# A minibinder against a Nocardia anti-sigma factor

This site on a Nocardia anti-sigma factor poses a mixed chemical problem. A strand offers backbone hydrogen bonds, a neighboring helical face is largely nonpolar, and the stretch linking them sets prolines beside charged side chains.

The target sequence, possibly a single domain, is: MTEPEVAVPEVAAPEDAVPEDTVVTVRIPAAAERLPTLPTLRALAVATAVAAGLGARESGEVRDALSRVAEALLTRTVPGSAVDGRLTGRAGTVLVRLQAVTRAGPLPRTAVGAATPSLTHSAAAFRGPFDGTAGGHPTVVDLCWACQE

The starting binder, 71 residues long, is: MKIVKLKIYDIDLDDDLPVEITIKSSKKYAKELIGFLFEAFEEFKKQSPNSLNTSKLKKQYKKLYKKYSDK

Backbone model:
């Protein structure tokens, strides 16, 4: 017996009554000037990490890794497109997804590999970008920091 | 839950879309997030005073801070 299509108001049950995630989304046009953009991303990363309960050192690591990966993606993003990012902070965990259409293949491992070495975590591994081989291909970089404490 | 939207315009790029930022957080946390953004803006302004439409961005941050600082 379903309610007479009174849609289950998922909107009326806002995201589970549990402690809410902090979610930051950002869209950075490929043409955006990096000087004002990167400091802003660094501040957002710190704020998200603090919201997730990470300490100052760990928050700095999130900040620096995000900045490095975002800059690497912006350098390779097809002109006229953008990098889309989503940062989620929740009880001891920071998740970052960056997406772009990049030219000339996948990101170099050096741009991504240094992003997480300081946080011990289940997802210290990245969800690597797709290995597109055509010019402009969809690329997704997932980063995760999980505090073991 | 509060949703904060911000656009950053580069004064030197007439034809481009702004960097768009959306923050979804509890009201309790929004003040802190906006404070971090304001600090980043002030630091950037010291380094590159002419590369950003700083008066517009400052106005946006002040409005947001005021809105969310009312406990």
């Amino acid at each position: 017996m379903t309610e007479p299509e009174v849609a289950v108001p998922e909107v009326a049950a806002p995201e589970d009554a549990v402690p809410e995630d902090t979610v930051v989304t950002v869209r950075i046009p490929a043409a955006a000037e990096r000087l004002p953009t990167l400091p802003t991303l660094r501040a957002l990363a710190v704020a998200t990490a603090v919201a997730a309960g990470l300490g100052a050192r760990e928050s700095g690591e999130v900040r620096d890794a995000l900045s490095r990966v975002a800059e690497a993606l912006l350098t390779r993003t097809v002109p006229g497109s953008a990098v889309d990012g989503r940062l989620t902070g929740r009880a001891g965990t920071v998740l970052v997804r960056l997406q772009a259409v990049t030219r000339a293949g996948p990101l170099p491992r050096t741009a991504v590999g240094a992003a997480t070495p300081s946080l011990t975590h289940s997802a210290a591994a990245f969800r690597g970008p797709f290995d597109g081989t055509a010019g402009g291909h969809p690329t997704v970089v997932d980063l995760c920091w999980a505090c073991q404490e | 839950m509060k949703i904060v939207k911000l656009k950053i315009y580069d004064i030197d790029l007439d034809d481009d879309l702004p960097v768009e930022i959306t923050i979804k957080s509890s009201k309790k946390y929004a003040k802190e997030l906006i404070g971090f953004l304001f600090e980043a803006f002030e630091e950037f302004k010291k380094q590159s005073p002419n590369s950003l439409n700083t008066s517009k961005l400052k106005k946006q941050y002040k409005k947001l801070y005021k809105k969310y600082s009312d406990k």

The binder pairs its second strand with the target's Val23 to Arg27 and lays its first helix against the target's helical face. All structures and outcomes here are computed, and none comes from an assay. Each variant is made from, and compared with, the best design so far, called the parent.

## 1. I21Q, T22K, A40I, L52E

When these four changes enter the starting design, predicted binding declines sharply. No reliable pose emerges. In the parent, binder Ile21 rests on target Val26 and Leu44, and binder Thr22 pairs backbones with target Thr25, while the other two positions only graze the target. A polar glutamine in that nonpolar patch is a plausible cause, though it is not tested alone.

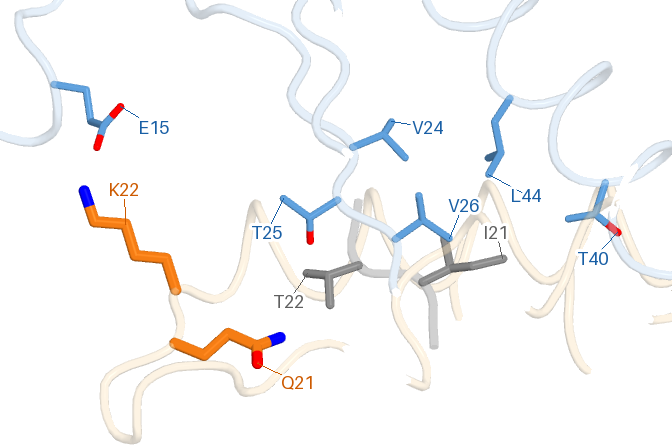
I21Q and T22K overlaid on the parent's pose near target Thr25, Val26 and Leu44, with old side chains gray, new ones orange and target residues blue. In every panel, a dashed line is a polar contact in that particular model; the text goes by what most predictions agree on, which may be fewer bonds.

## 2. V19I, F36E

Once V19I and F36E are in the sequence, predicted affinity is higher. Binder Val19 lay against target Ile28, whereas the longer isoleucine reaches target Leu35, Pro36, Thr37 and Thr40. Binder Phe36 covered target Val46 and Ala47, and its replacement only brushes Ala43 and Val46. Better filling at position 19 may be the benefit, but the changes are not separated. This variant becomes the parent.

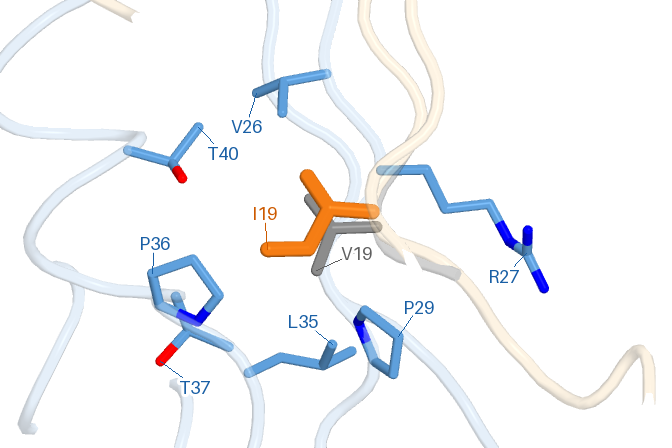
V19I beside target Leu35, Pro36, Thr37 and Thr40.

## 3. I21L, T22L, K24Y, N50D

Given these changes, the model would expect diminished binding. Binder positions 22 and 24 keep their backbone bonds to target Thr25 and Val23. Binder Leu21 still meets target Leu44 but trades Thr40 for Val26, and binder Asp50 loses the backbone hydrogen bond that asparagine made to target Arg34. That loss could matter, as could replacing the strand-favoring, beta-branched isoleucine and threonine. The parent stays.

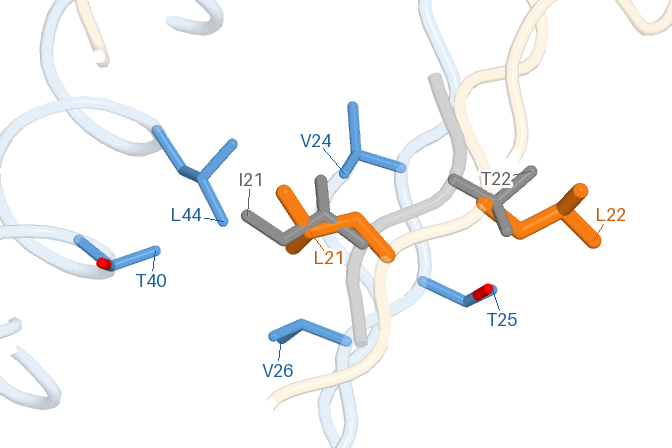
I21L and T22L near target Thr25, Val26, Thr40 and Leu44.

## 4. E20D, I21F

When E20D and I21F are introduced, modelled binding declines steeply. The variant has no dependable placement. In the parent, binder Glu20 pairs backbones with target Arg27, and binder Ile21 sits against target Thr40 and Leu44. Aspartate is a poor strand former and phenylalanine may be too bulky here, so either could unsettle the pairing.

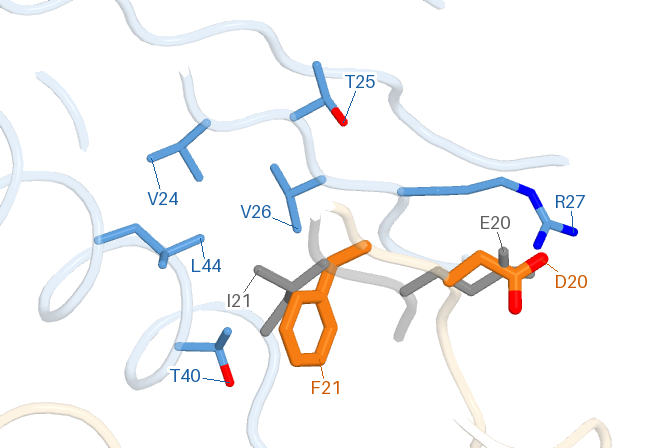
E20D and I21F overlaid on the parent's pose near target Arg27, Thr40 and Leu44.

## 5. D10L, I11V, L17F, K24Y

Once these changes are in, expected affinity is about unchanged. Binder Leu10 gives up aspartate's salt bridge to target Arg34, Val11 meets target Pro4, and Phe17 takes over leucine's contact with target Pro29. Binder Tyr24 preserves the backbone pairing. Elsewhere the binder gains packing on target Arg34 and Pro4 and loses some on Pro36 and Leu44, so the effects may cancel. Nothing is carried forward.

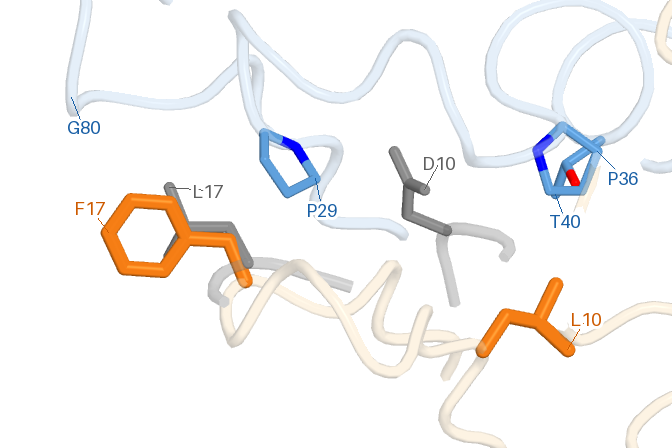
D10L and L17F near target Pro29, Pro36 and Thr40, with the parent overlaid on the new pose.

## 6. E20P, I23S, S51A, L52F

Given this set, the model would expect greatly diminished binding. It cannot place the binder with confidence. Proline lacks an amide hydrogen, which probably compromises the pairing of binder position 20 with target Arg27, and serine removes much of the surface that binder Ile23 laid on target Val24. Binder Ser51 and Leu52 touched target Arg34 and Pro36, so those changes may also contribute.

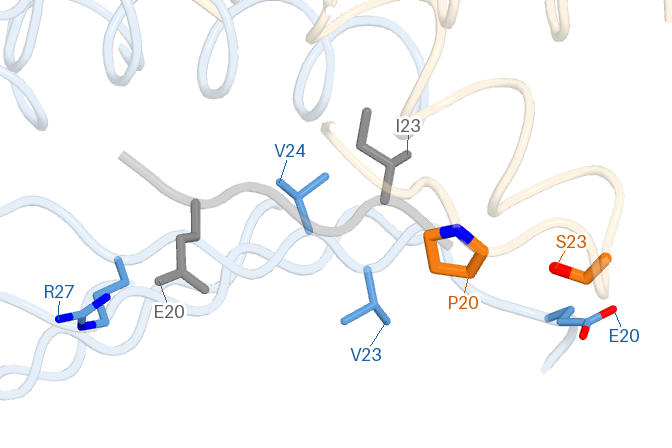
E20P and I23S overlaid on the parent's pose near target Val24 and Arg27.

## 7. I8T, I19S, E36D, F44Y

When these changes are introduced, predicted binding drops sharply. No convincing pose remains. The parent's Ile8, Ile19 and Phe44 all converge on target Pro36, while its Glu36 makes only glancing contact with the target. Making that whole cluster more polar, and shrinking the isoleucines, probably leaves the proline ring poorly covered.

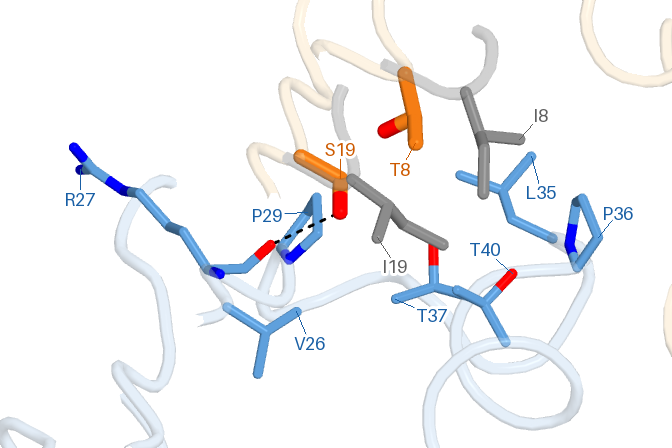
I8T and I19S near target Leu35, Pro36, Thr37 and Thr40.

## 8. I19T, E20T, K24Y, L33Y

Once these four are in the sequence, predicted affinity is much lower. The binder's position becomes uncertain. Threonine shortens the binder side chain that spanned target Leu35 to Thr40, and tyrosine brings a hydroxyl to where binder Leu33 met target Leu44 and Ala47. These are likelier causes than the changes at binder positions 20 and 24, which paired through their backbones, although none is isolated.

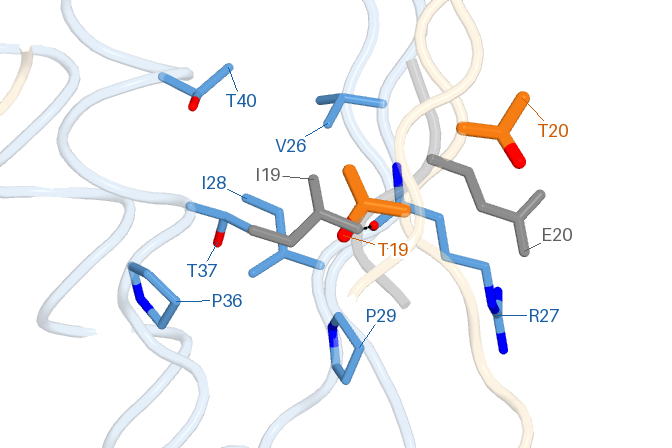
I19T and E20T near target Arg27, Pro36, Thr37 and Thr40.

## 9. I11D, T22H, I23L, S51H

Given these changes, the model would expect essentially unaltered binding. Binder His22 maintains the backbone bond to target Thr25, which needs no particular side chain. Binder Leu23 sits more loosely on target Val24, His51 loosens its contact with target Arg34, and Asp11 loses an already faint one. New packing of binder Ile19 on target Ile28 and Pro29 may compensate. The parent stays.

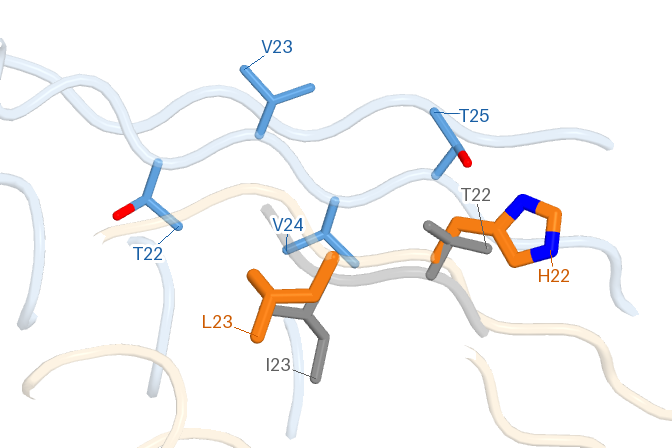
T22H and I23L along target Thr22, Val23, Val24 and Thr25.

## 10. D15V

When D15V alone is introduced, computed binding declines steeply. No trustworthy pose is found, yet binder Asp15 has no lasting contact with the target, so the contacts do not explain this. One possibility is that aspartate supports the loop leading into the pairing strand, in a shape that branched valine adopts poorly.

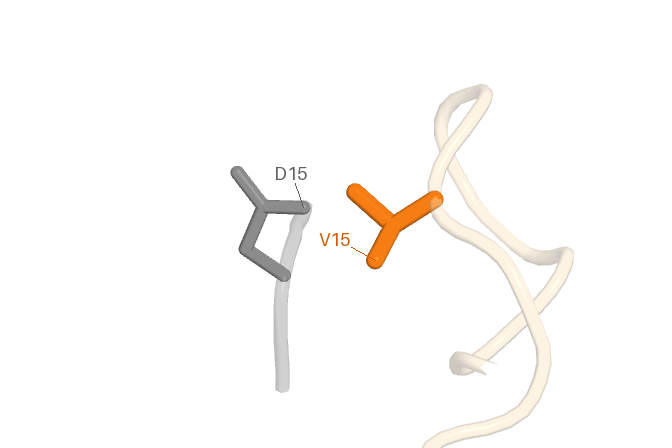
D15V overlaid on the parent's pose, with no target residue near enough to draw.

## 11. F44Y

Once F44Y is in the sequence, predicted affinity is about the same. The binder's ring stays on target Pro36 and exchanges Leu35 for Pro39. An aromatic face against proline seems to serve with or without a hydroxyl, which suggests that F44Y alone does not account for variant 7. The parent keeps phenylalanine.

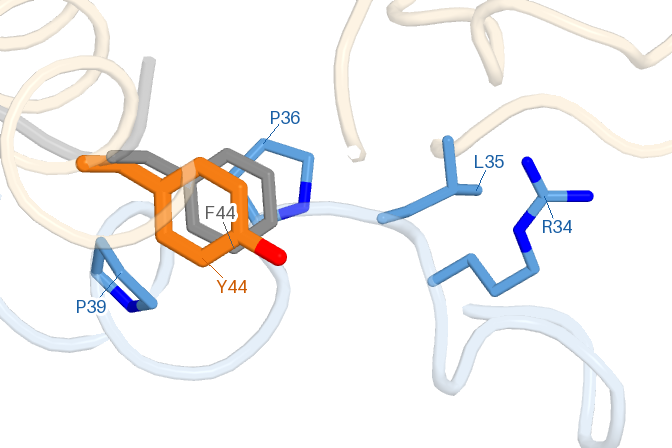
F44Y beside target Leu35, Pro36 and Pro39.

## 12. S48Y

Given S48Y, the model would expect roughly unaltered binding. Neither serine nor tyrosine at this binder loop position holds a contact with the target, so the added ring apparently has nothing to bury itself against. The change is not kept.

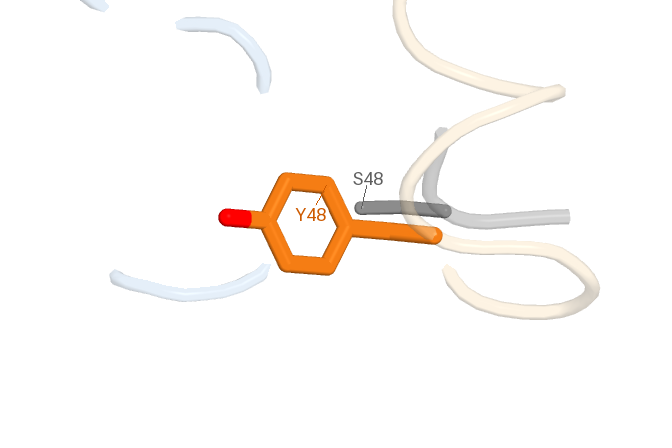
S48Y, with no target residue within drawing range.

## 13. M1S, P18A, E32I, L33F

When these changes are introduced, predicted binding improves. Binder Phe33 keeps leucine's contacts with target Leu44 and Ala47 and adds Thr22, Val24 and Thr48, bridging the target's strand and helix. Binder Ile32 settles on target Ala47 and Val50, where glutamate only skimmed Val50.

Binder Ser1 replaces methionine's packing on target Glu20 with hydrogen bonds to Glu15 and Glu20, while binder Ala18 touches as lightly as proline did. Fuller nonpolar coverage is a reasonable explanation, but the credit belongs to the set. All four changes enter the new parent.

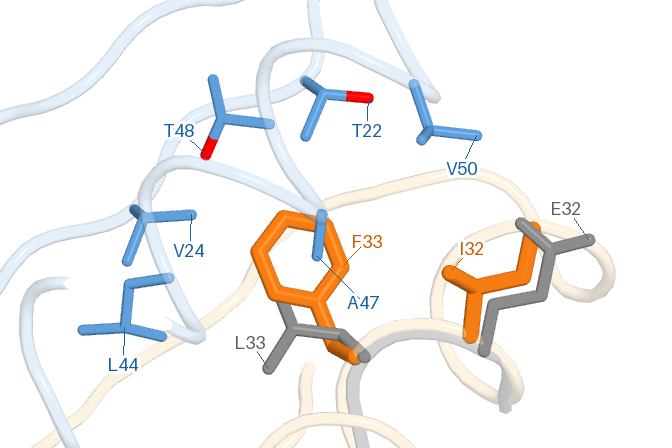
E32I and L33F against target Thr22, Val24, Leu44, Ala47, Thr48 and Val50.

## 14. I19Y, Y29F

Once I19Y and Y29F are in, expected affinity is lower. Binder Tyr19 hydrogen-bonds to target Thr37 and reaches Ile28 but leaves Pro36. Binder Phe29 spreads from target Ala51 onto Thr22, Val24, Ala47 and Thr48.

The pose shifts, however, and the binder loses Ile8's packing on target Pro36, Asp10's salt bridge to target Arg34 and Ser1's hydrogen bond to target Glu20. Tyrosine may be too large for position 19, gaining local contacts at the expense of the overall fit. The parent stays.

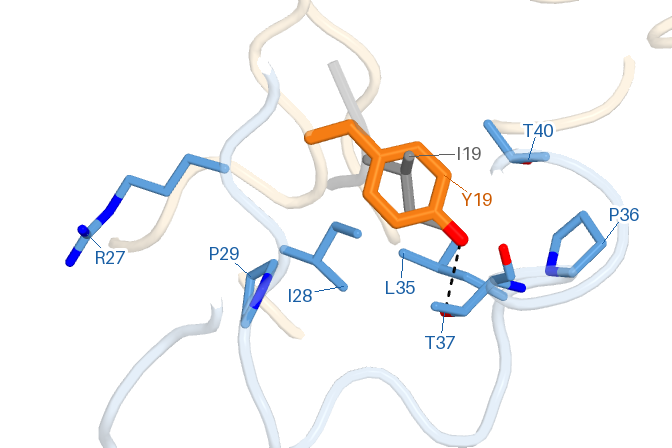
I19Y among target Ile28, Leu35, Pro36, Thr37 and Thr40.

## 15. N53D

Given N53D, the model would expect improved binding. Neither side chain at this binder loop position makes a persistent target contact, but binder Phe44 now also lies against target Arg34. The effect seems indirect, perhaps through loop shape or added negative charge, and the contacts do not settle which. This variant becomes the parent.

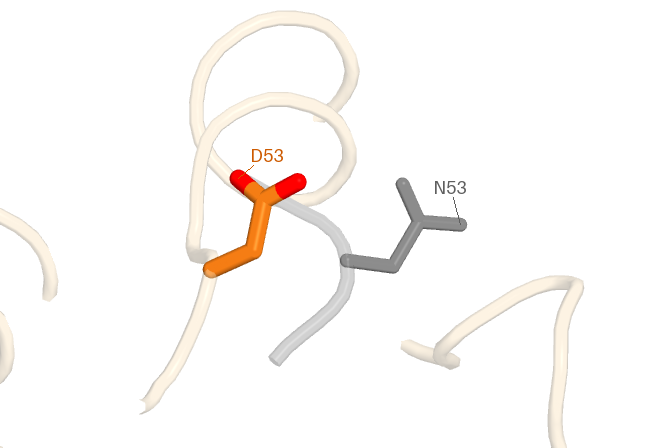
N53D, with the preceding parent overlaid on the new pose and no target residue near enough to draw.

## 16. L13I, A18E, A40N, F44L

When these changes are introduced, modelled binding declines sharply. Binder Ile13 and Glu18 keep their predecessors' contacts, and Asn40 adds a hydrogen bond to the backbone of target Pro39. Binder Leu44 touches target Pro36 and Pro39 but leaves Arg34 and Leu35. The binder also loses Ser25's hydrogen bond to target Thr22 and Glu36's packing on target Ala43. Removing the ring is a plausible cause, though it is not isolated.

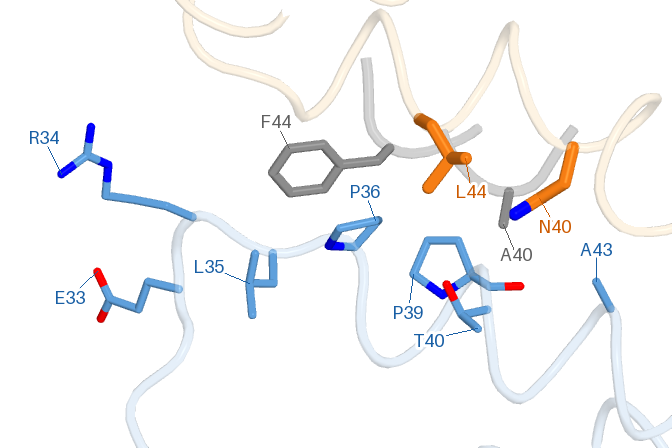
A40N and F44L near target Arg34, Leu35, Pro36, Pro39 and Ala43.

## 17. D15V, F44L

Once D15V and F44L are in the sequence, predicted affinity is much lower. Binder Leu44 retains only target Pro36, and binder Leu13 comes away from target Arg34. Binder position 15 still has no stable contact. Since D15V alone caused a large predicted loss in variant 10, the leucine's share is unclear.

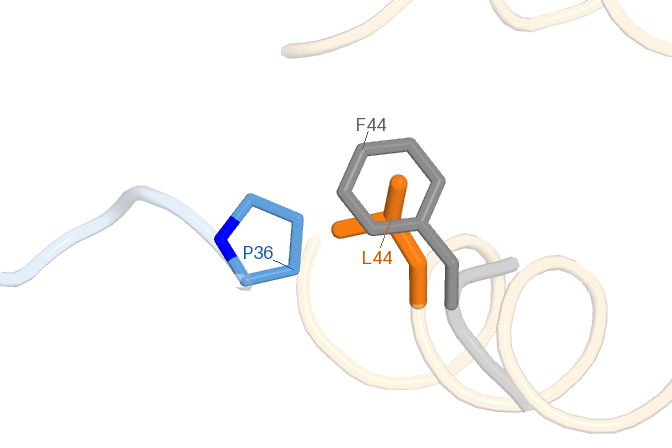
F44L beside target Pro36, with the parent overlaid on the new pose.

## 18. L13Y, F44M

Given L13Y and F44M, the model would expect diminished binding. Binder Tyr13 stays on target Arg34, but Met44 keeps only target Pro36. Elsewhere, binder Ile32 gains target Val50 and binder Ser25 loses its hydrogen bond to target Thr22. A flexible chain may cover this patch less well than a flat ring, although L13Y could contribute. The parent stays.

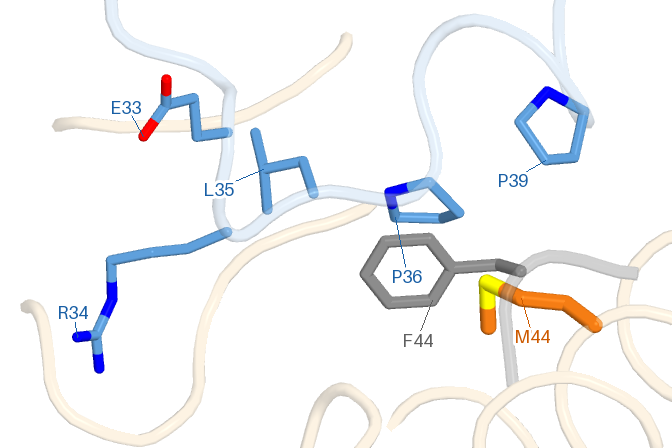
F44M near target Arg34, Leu35, Pro36 and Pro39.

## The best design

Variant 15 is the best overall, carrying M1S, P18A, V19I, E32I, L33F, F36E and N53D. Its predicted binding is far better than the starting design's, and its modelled interface is confident.

Its sequence is: SKIVKLKIYDIDLDDDLAIEITIKSSKKYAKIFIGELFEAFEEFKKQSPNSLDTSKLKKQYKKLYKKYSDK

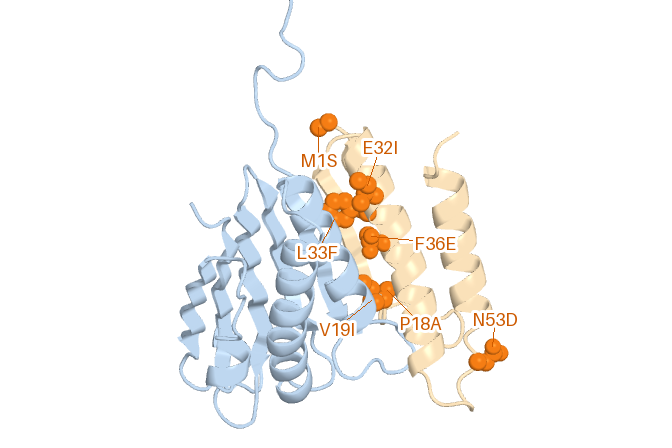
The final complex, with the target pale blue, the binder pale orange and side chains that differ from the start as orange spheres.

## What this target wants

The predictions favor a binder strand whose positions 20, 22 and 24 pair backbones with target Arg27, Thr25 and Val23. Side chains at 22 and 24 have some freedom. Isoleucine is favored at binder positions 19 and 21, facing target Leu35 to Thr40 and Leu44 respectively, with another nonpolar side chain at 23 over target Val24.

On the binder's helix, the predictions favor Ile32 and Phe33 over the patch around target Ala47, and an aromatic ring at 44 against target Pro36. Charge appears where it has a partner, with binder Asp10 meeting target Arg34 and binder Glu43 meeting target Arg42, though the former can be lost amid other changes. Aspartates at binder positions 15 and 53 are favored despite making no lasting contact.

The predictions argue against valine at binder position 15. With less certainty, because these changes come in groups, they also disfavor proline or aspartate at 20, small polar residues or tyrosine at 19, glutamine, leucine or phenylalanine at 21, and leucine or methionine at 44.